Redesigning a minibinder against the ESX-1 secretion-associated protein from Gordonia, step by step

The target is the ESX-1 secretion-associated protein from Gordonia, possibly one domain of it: MGVLVDPAILRQYAETVDTTADFIRRSTLPDRIEELCACLPGSRTAFMASGGVSEVERVIRMVAGCYESMADAVRNAAGEYEATDQGLSSALSKISPKR
The starting binder, an 85-residue minibinder: EEEEKEEIDEIIEEMDEILDRILRSKSSRSSGIVYFAITIVEALKKLWKKVKKPVSEKDKPKIKKILRIAYDVLSQLGELFLAAA

Computed backbone of the complex, before any changes:
């Protein structure tokens, strides 16, 4: 049941999650909804379209934001493992943050 | 024709499954999106009745295009709700 904890793998995972968030933010779903509604004038679908598009855009932003937050958390974990795992923790204290 | 009807029947079955997932999702309790998805499925079923009739030569490509767009929208809604869960 061991979990491989490799900062490089964690960072690669975070990059994948950020890429997914970018795809979600660039979703064409609102545009496809408008295209559908143009094909169905006078329908219940067309009547509900403006509310549906607004809700979809809100959920898109929320999901993408959750993915971005997850990527940030994974990067923070990778940094913690680097600091703990490296024998350079004492050497890092010698490289004090710029005077 | 028979291949075409089987393809559309499969699409309708998949749309019903997607709608069921949306209706059962706790994260999709926003009534606005749920009702919008219901109207999409209803609109597609009405269009399917038109495709089954011999109304077909010049209107059939338009109806197929609409079915494709609506399926794409419903599929993306389902995926969005799954991701939000």
């Amino acid at each position: 049941m061991g979990v491989l904890v490799d900062p490089a793998i964690l960072r690669q995972y975070a990059e994948t999650v950020d890429t997914t968030a970018d795809f979600i933010r660039r979703s064409t779903l609102p545009d496809r909804i408008e295209e559908l509604c143009a094909c169905l004038p006078g329908s219940r679908t067309a009547f509900m379209a403006s509310g549906g598009v607004s809700e979809v855009e809100r959920v898109i932003r929320m999901v993408a934001g959750c993915y971005e937050s997850m990527a940030d958390a994974v990067r923070n974990a990778a940094g913690e493992y680097e600091a703990t795992d490296q024998g350079l923790s004492s050497a890092l204290s010698k490289i004090s943050p710029k005077r | 024709e028979e291949e075409e009807k089987e393809e559309i029947d499969e699409i309708i079955e998949e749309m019903d499954e997607i709608l069921d997932r949306i209706l059962r999702s706790k994260s999709s309790r926003s009534s606005g999106i749920v009702y919008f998805a219901i109207t999409i499925v209803e609109a597609l079923k009405k269009l399917w009745k038109k495709v089954k009739k011999p109304v077909s030569e010049k209107d059939k490509p338009k109806i197929k295009k609409i079915l494709r767009i609506a399926y794409d929208v419903l599929s993306q809604l389902g995926e969005l709700f799954l991701a939000a869960a």
The structures and binding outcomes below are all computed, the outcomes estimated from predicted interface scores, and nothing here has been measured.

Step 1. The current lead is the starting design. What is the likely effect of S31P together with T39A, both in the binder's helix 2?
Result: Likely a loss in binding, by the prediction. The starting complex has no modelled pose that can be trusted, and neither does this variant, so no contact can explain the drop. Proline stiffens the backbone at 31, and alanine strips the hydroxyl and a methyl from 39, but which of the two matters is open. The lead stays as it was.

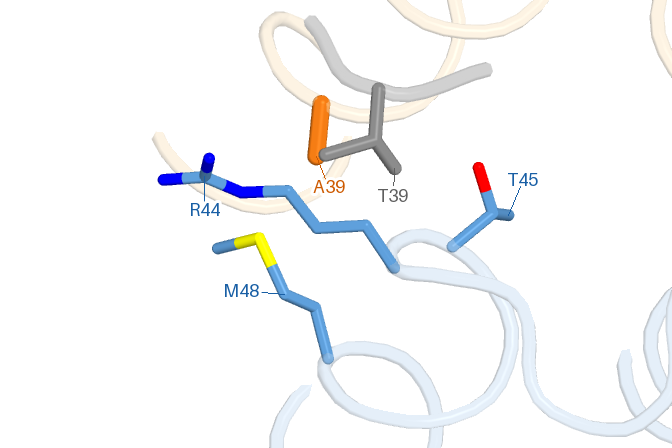
Close-up of T39A, with the old side chain in gray, the new one in orange and the target's R44, T45 and M48 in blue. The close-ups each come from a single predicted structure, whose polar contacts are dashed; the text follows the consensus of the predictions, so the two can differ.

Step 2. What is the binding verdict on I69V with Q76N, two changes in the binder's helix 3?
Result: Unfavorable; weaker binding is predicted. Each change shortens a side chain by one carbon while keeping its character, greasy at 69 and polar at 76. Lost reach is a possible reason, but the pose is still unreliable and the contacts cannot confirm it. Neither change is kept.

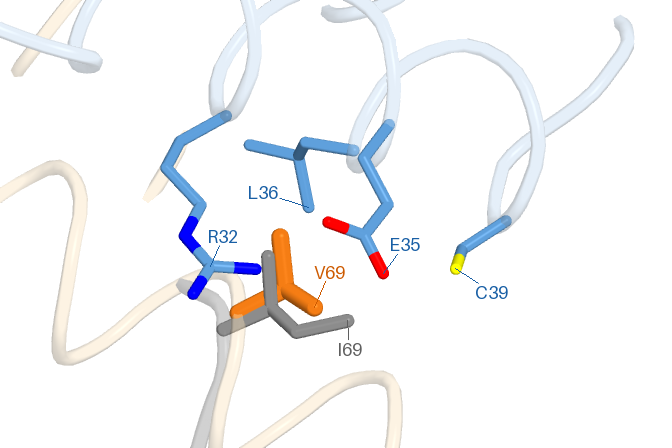
Close-up of I69V, with the target's R32, E35, L36 and C39.

Step 3. Would it be possible to tell how binding shifts, if at all, when the current lead takes I69L and V73I, again in helix 3?
Result: It shifts downward, according to the model. I69L only rearranges the same atoms, and V73I adds a single carbon, so both positions stay hydrophobic. Nothing in that chemistry makes the loss obvious, and without a dependable pose the cause stays unknown. The starting design remains the lead.

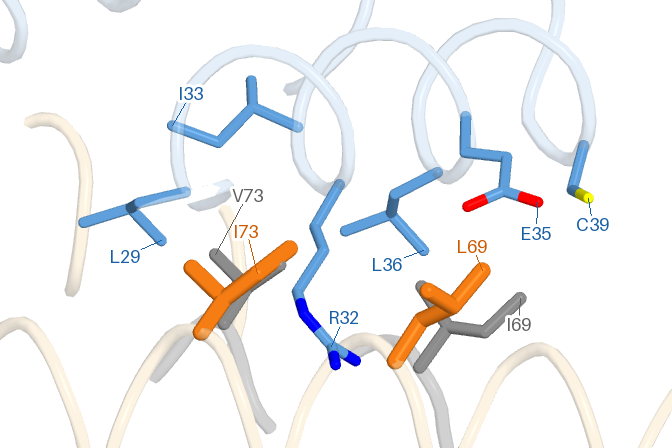
Close-up of V73I and I69L, with the target's L29, R32, I33, E35, L36 and C39.

Step 4. I would like to ask, if you don't mind, whether I33A in helix 2, with A70D, D72N and L77R in helix 3, is bad news for the binder.
Result: Yes, bad news; binding is predicted to weaken. I33A removes most of a greasy side chain, A70D and L77R bring in charge, and D72N takes a charge away. Any of these could hurt, but all four arrive together and no trustworthy pose shows what they face. The lead does not change.

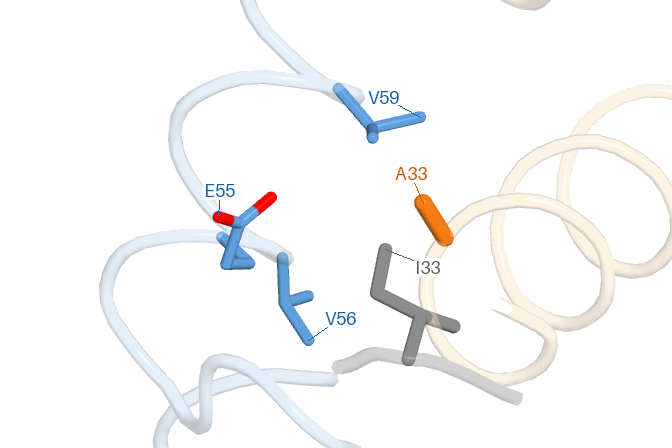
Close-up of I33A, with the target's E55, V56 and V59.

Step 5. Does the pair L47Y, in helix 2, and L80A, in helix 3, impair binding to the target?
Result: Yes, binding is predicted to be impaired. L47Y trades a greasy side chain for a larger aromatic one with a hydroxyl, while L80A cuts a leucine down to a single methyl. Losing that greasy bulk at 80 may be part of the cost, though the pose is too uncertain to show it. The starting design is still the lead.

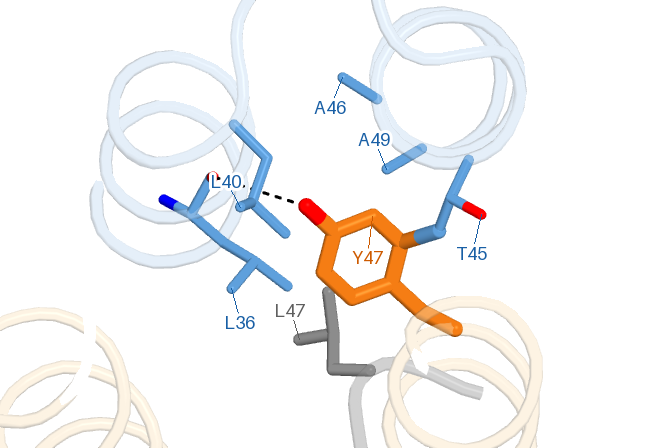
Close-up of L47Y, with the old binder laid onto the new pose and the target's L36, L40, T45, A46 and A49.

Step 6. Label the variant carrying S31P, I40V and A43D in helix 2, plus S56D in a loop, as gain, loss or neutral with respect to binding.
Result: Gain, as predicted, and all four changes carry forward into a new current lead. The model now gives contacts that can be read. V40 rests against the target's L36. The side chain of D43 hydrogen-bonds to the backbone of the target's R44 and T45 and to T45 itself, and it forms a salt bridge with R44. P31 and D56 have no lasting contact with the target. An acid beside a positive arginine is a sensible match, so D43 probably helps, but the four changes are not separated.

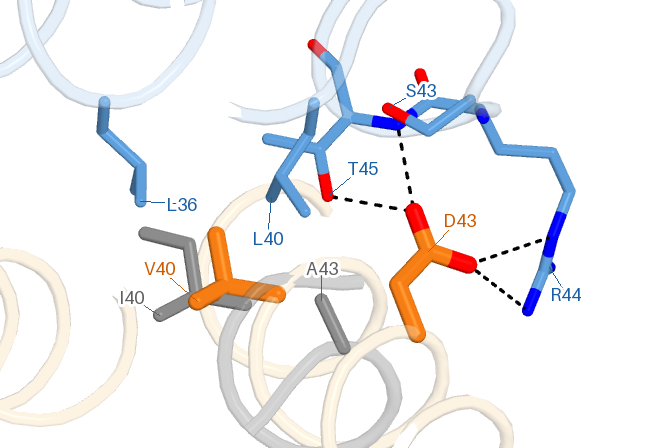
Close-up of A43D and I40V, with the target's L36, L40, S43, R44 and T45.

Step 7. What is the likely effect of T39A, in helix 2, with V73I, in helix 3, on this new lead?
Result: Likely a gain in binding, by the prediction, and both changes are kept. T39 lay against the target's R44, T45 and M48; A39 keeps only R44, but its backbone hydrogen-bonds to T45. V73 already met the target's R32, I33 and L36, and I73 adds L29. Elsewhere, the backbones of the binder's G32 and I33 pick up hydrogen bonds to the target's E55, and F36 reaches A49, while I33 leaves V59 and D43 loses its salt bridge with R44. The extra carbon at 73 probably suits that greasy patch, though the credit is shared.

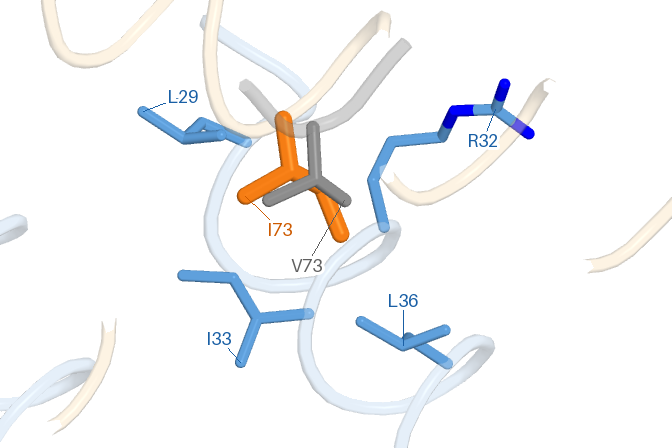
Close-up of V73I, with the target's L29, R32, I33 and L36.

Step 8. What is the binding verdict on V40A, in helix 2, with D72S, Q76F and L80F, in helix 3?
Result: Unfavorable; binding is predicted to be much weaker. V40 touched the target's L36 and T45; A40 keeps only the backbone hydrogen bond to T45. D72 held a salt bridge with the target's R32, and S72 holds nothing. F76 still meets L29, as Q76 did, while F80 keeps V59 but drops I60. The binder's I69 also leaves R32. Losing the negative charge opposite R32 is a likely part of the cost. None of the four is kept.

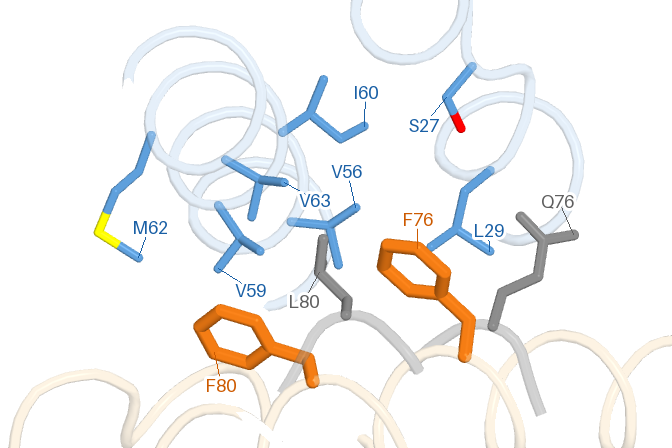
Close-up of L80F and Q76F, with the target's S27, L29, V56, V59, I60, M62 and V63.

Step 9. Would it be possible to tell how binding shifts with P31I and I33E, in helix 2, and I73F and L80R, in helix 3?
Result: It shifts sharply downward in the prediction, and the model no longer settles on a reliable pose. In the lead, P31 only grazes the target's E55. I33 hydrogen-bonds to E55 through its backbone and lies against E55 and V56; I73 covers L29, R32, I33 and L36; L80 sits on V59 and I60. I33E probably hurts by setting one negative charge near another, at E55, but the other changes may cost as much. The lead stands.

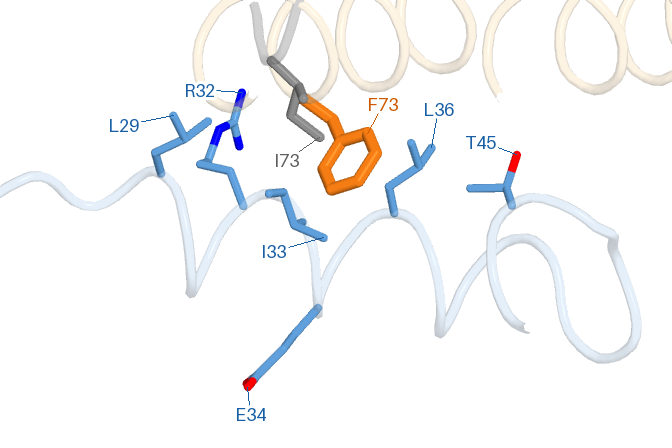
Close-up of I73F, with the variant laid onto the earlier design's pose and the target's L29, R32, I33, E34, L36 and T45.

Step 10. I would like to ask whether S30Y, in a loop, G32S, in helix 2, and D72E and A83L, in helix 3, are bad news for binding.
Result: No, good news; binding is predicted to improve, and all four changes join the lead. S30 had a hydrogen bond to the target's R58; Y30 instead covers E55 and V59. S32 keeps the backbone hydrogen bond to E55 that G32 had and now also touches G51 and E55. E72 preserves the salt bridge with R32, and L83 adds I24 to the V63 contact of A83. The backbone bond from the binder's R29 to R58 disappears, as does I69's contact with R32. The larger side chains at 30, 32 and 83 cover more of the target, which may outweigh those losses.

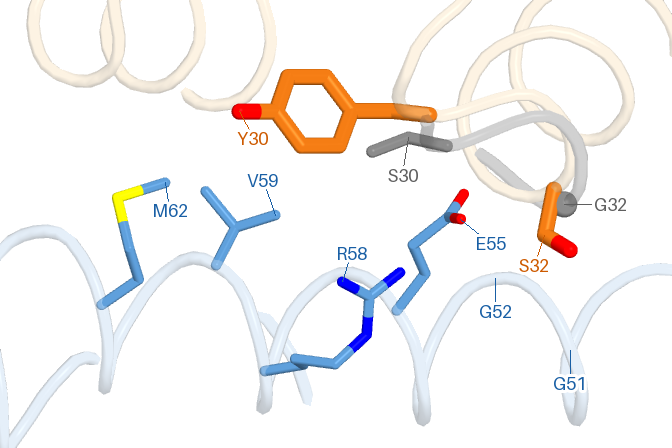
Close-up of S30Y and G32S, with the target's G51, G52, E55, R58, V59 and M62.

Step 11. Does the set F36D, V40P and D43E, in helix 2, with L80M, in helix 3, impair binding?
Result: Yes, severely, in the prediction, and the binder is modelled in a different pose. In the lead, F36 fills a spot against the target's I33, T45, M48 and A49; V40 meets L36 and T45, with a backbone bond to T45; D43 hydrogen-bonds around R44 and T45. In the new pose, D36 lies by F23, P40 by T20 and Y67 with a backbone bond to Y13, and E43 by Y13. M80 touches V56 and V59, where L80 had V59 and I60. Putting a charge in place of a large aromatic ring is a likely reason the old pose is lost. The lead is unchanged.

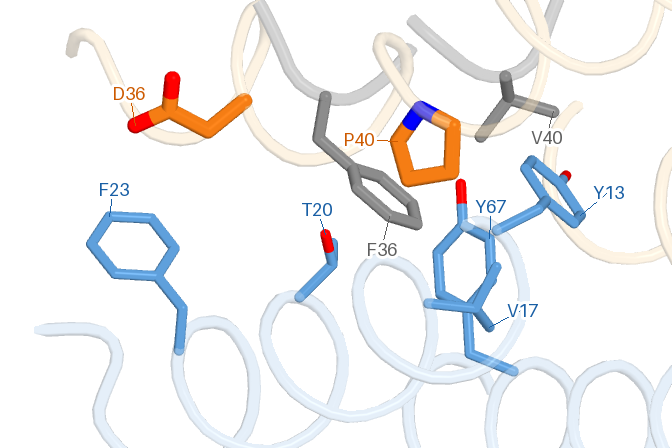
Close-up of F36D and V40P, with the old binder laid onto the new pose and the target's Y13, V17, T20, F23 and Y67.

Step 12. Label the variant with P31K and E42Q, in helix 2, and Q76I and A84I, in helix 3, as gain, loss or neutral.
Result: Neutral; predicted binding is about the same, so the lead is not replaced. K31 grazes the target's E55 just as P31 did. Q42 swaps a salt bridge with R44 for a hydrogen bond, and I76 still meets L29. I84 gains a firmer hold on V59, where A84 only brushed V59, M62 and V63. Against that, the binder's L77, L80 and L83 lose L29, I60 and V63 respectively. Small gains and losses may simply cancel.

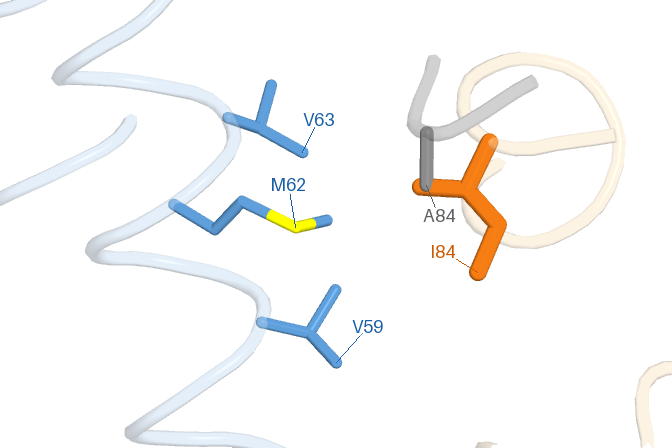
Close-up of A84I, with the target's V59, M62 and V63.

Step 13. What is the likely effect of A39V, in helix 2, with A70L, E72A and L80I, in helix 3?
Result: Likely a large loss in binding, by the prediction, with no dependable pose left. The lead had A39 against the target's R44 with a backbone bond to T45, A70 against L36, E72 in a salt bridge with R32, and L80 on V59 and I60. E72A removes the charge that answers R32, a plausible contributor, but the four changes cannot be told apart. All are dropped.

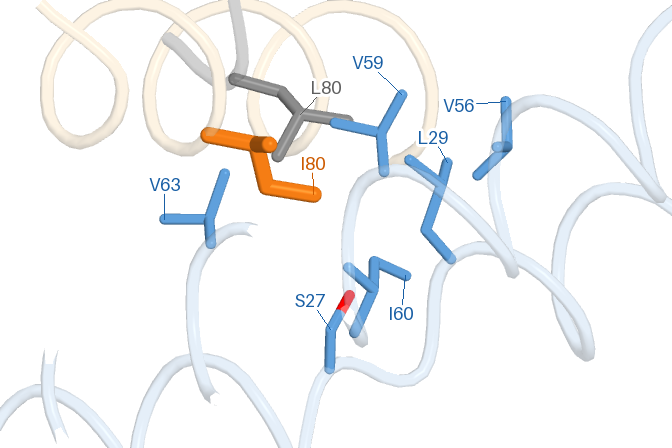
Close-up of L80I, with the target's S27, L29, V56, V59, I60 and V63.

Step 14. What is the binding verdict on P31T with S32G, neighbors in helix 2?
Result: Unfavorable; weaker binding is predicted. T31 gains a backbone hydrogen bond to the target's E55, and G32 keeps its own. But G32 no longer touches G51 or E55 beyond that bond, and the binder's Y30 comes away from E55. Glycine has no side chain to cover the target here, which probably outweighs the new bond. The lead keeps P31 and S32.

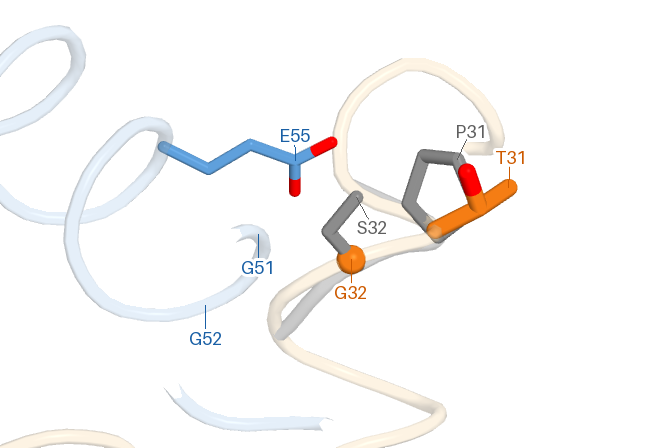
Close-up of S32G and P31T, with the target's G51, G52 and E55.

Step 15. Would it be possible to tell how binding shifts with D16Q, in helix 1, E42D, in helix 2, and I69L and L77I, in helix 3?
Result: It shifts upward in the prediction, and the four changes become part of the lead. The contacts do not explain why. Position 16 touches nothing on the target before or after. D42 lacks the salt bridge that E42 had with R44, L69 keeps the same neighbors as I69 (E35 and L36), I77 only skims L29, and the binder's A70 loosens from L36.

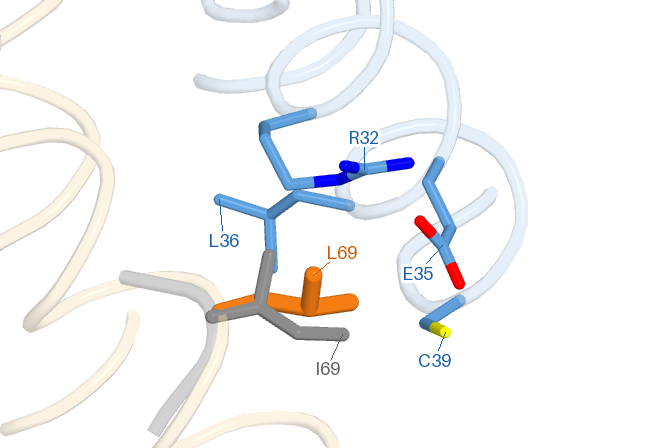
Close-up of I69L, with the target's R32, E35, L36 and C39.

Step 16. I would like to ask whether L69Y with A70D, side by side in helix 3, is bad news for binding.
Result: Yes, very bad news in the prediction, and the pose can no longer be trusted. L69 lay against the target's E35 and L36, and A70 lightly touched L36. A negative charge at 70 is a poor partner for a greasy leucine, a likely reason, though the bulkier ring at 69 may share the blame. The lead stays put.

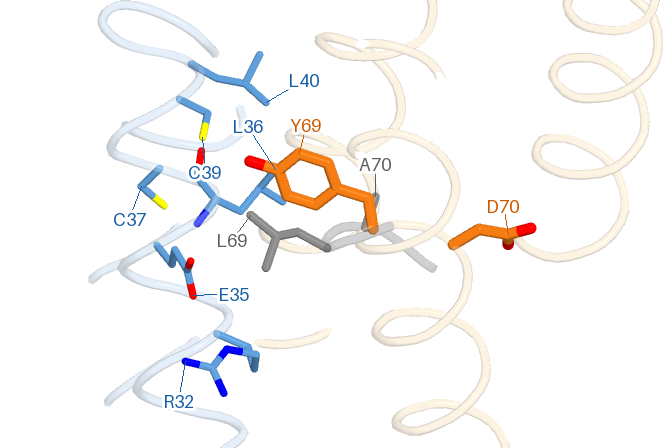
Close-up of L69Y and A70D, with the variant laid onto the earlier design's pose and the target's R32, E35, L36, C37, C39 and L40.

Step 17. Does the combination of P31R and A39I, in helix 2, with L69K and L80T, in helix 3, impair binding?
Result: Yes, binding is predicted to be badly impaired, again without a reliable pose. The lead's P31 barely meets the target's E55, A39 has R44 and a backbone bond to T45, L69 has E35 and L36, and L80 has V59 and I60. L80T offers those last two greasy residues a smaller, more polar partner, which probably costs something; the share of each change is unknown. None is kept.

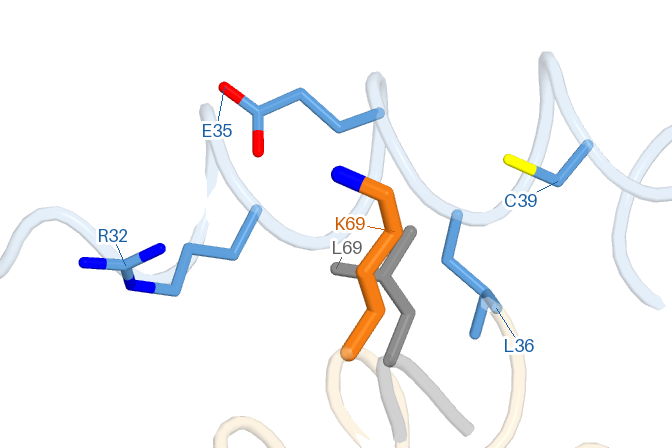
Close-up of L69K, with the target's R32, E35, L36 and C39.

Step 18. Label the variant with I33D, in helix 2, and I66M, A70R and L80Y, in helix 3, as gain, loss or neutral.
Result: Loss, and a large one, as predicted; the pose is no longer dependable. The lead's I33 has its backbone bond to the target's E55 and rests on E55 and V56. I66 meets C39 and L40, A70 skims L36, and L80 covers V59 and I60. I33D probably sets up repulsion with E55, but three other contacts are disturbed at once. The lead is untouched.

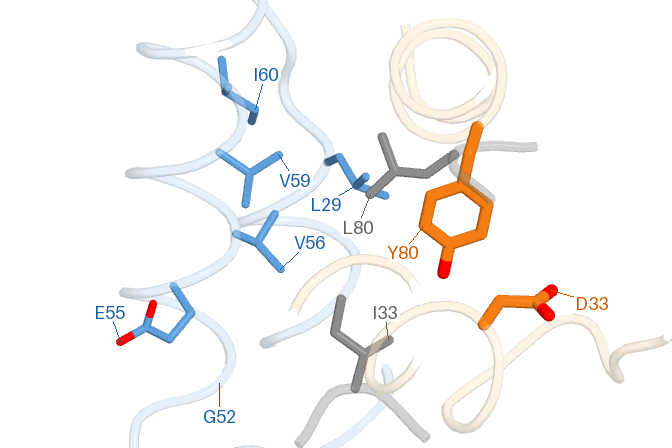
Close-up of L80Y and I33D, with the target's L29, G52, E55, V56, V59 and I60.

Step 19. What is the likely effect of K60I with S75T, both in helix 3?
Result: Likely a gain in binding, by the prediction, and both changes are carried forward. Neither position touches the target before or after. Elsewhere, the binder's A70 settles back against L36 and E72 lies against R32, while I66 lets go of L40. These shifts are small, and they do not clearly explain the gain.

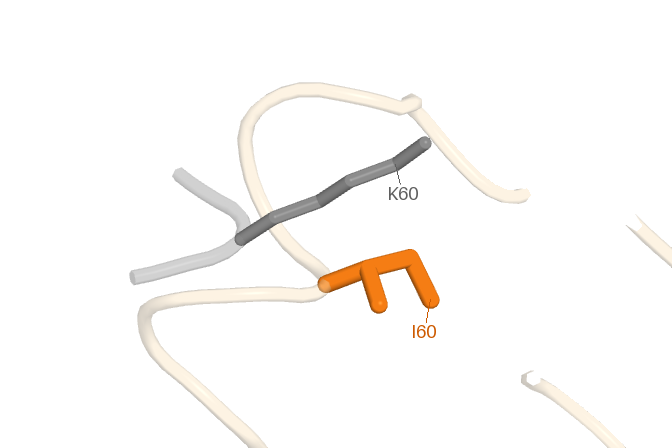
Close-up of K60I, with no target residue close enough to be drawn.

The best design overall is the one from step 19, predicted to bind far better than the starting binder, and its modelled interface is confident: EEEEKEEIDEIIEEMQEILDRILRSKSSRYPSIVYFAIAVVDDLKKLWKKVKKPVDEKDIPKIKKILRLAYEILTQIGELFLLAA

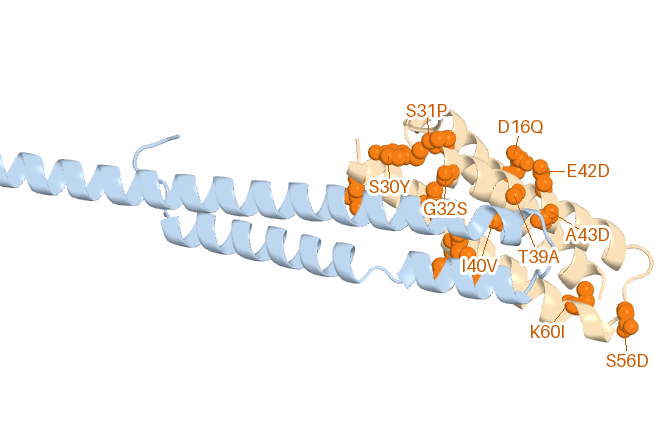
The whole final complex, with the target in pale blue, the binder in pale orange and the side chains that differ from the start as orange spheres.

What does this target want from a binder? The predictions favor greasy side chains over its hydrophobic surface. In helix 3, I73 covers the target's L29, R32, I33 and L36, L69 covers R32, E35 and L36, and L80 covers V59 and I60. Seven replacements at 80 (A, F, R, M, I, T and Y) all came with losses, always in company, so leucine is the safest choice there. V73I and I69L lost together on the starting design, yet each later arrived with a gain, so their value seems to depend on the rest of the binder. At 70, a small uncharged alanine against L36 is favored: D, R and L all came with losses.

In helix 2, the predictions favor I33 beside E55 and V56, and F36 against I33, T45, M48 and A49. Acids at either position came with large losses. A39 sits by R44, and the larger V and I fared badly there, though never alone. V40 suits L36 better than A or P appears to. S32 looks preferable to glycine, and Y30 adds cover over E55 and V59.

Charge belongs where the target offers its opposite. D43 hydrogen-bonds around R44 and T45, D42 pairs with R44 in the final model, and an acid at 72 faces R32; N, S and A at 72 all came with losses. Avoid acids near E55 and charges against the greasy patch. Position 31 touches little and may tolerate some variety. Finally, some predicted gains, as in steps 15 and 19, have no clear explanation in the contacts, and those changes are best treated as unexplained rather than as rules.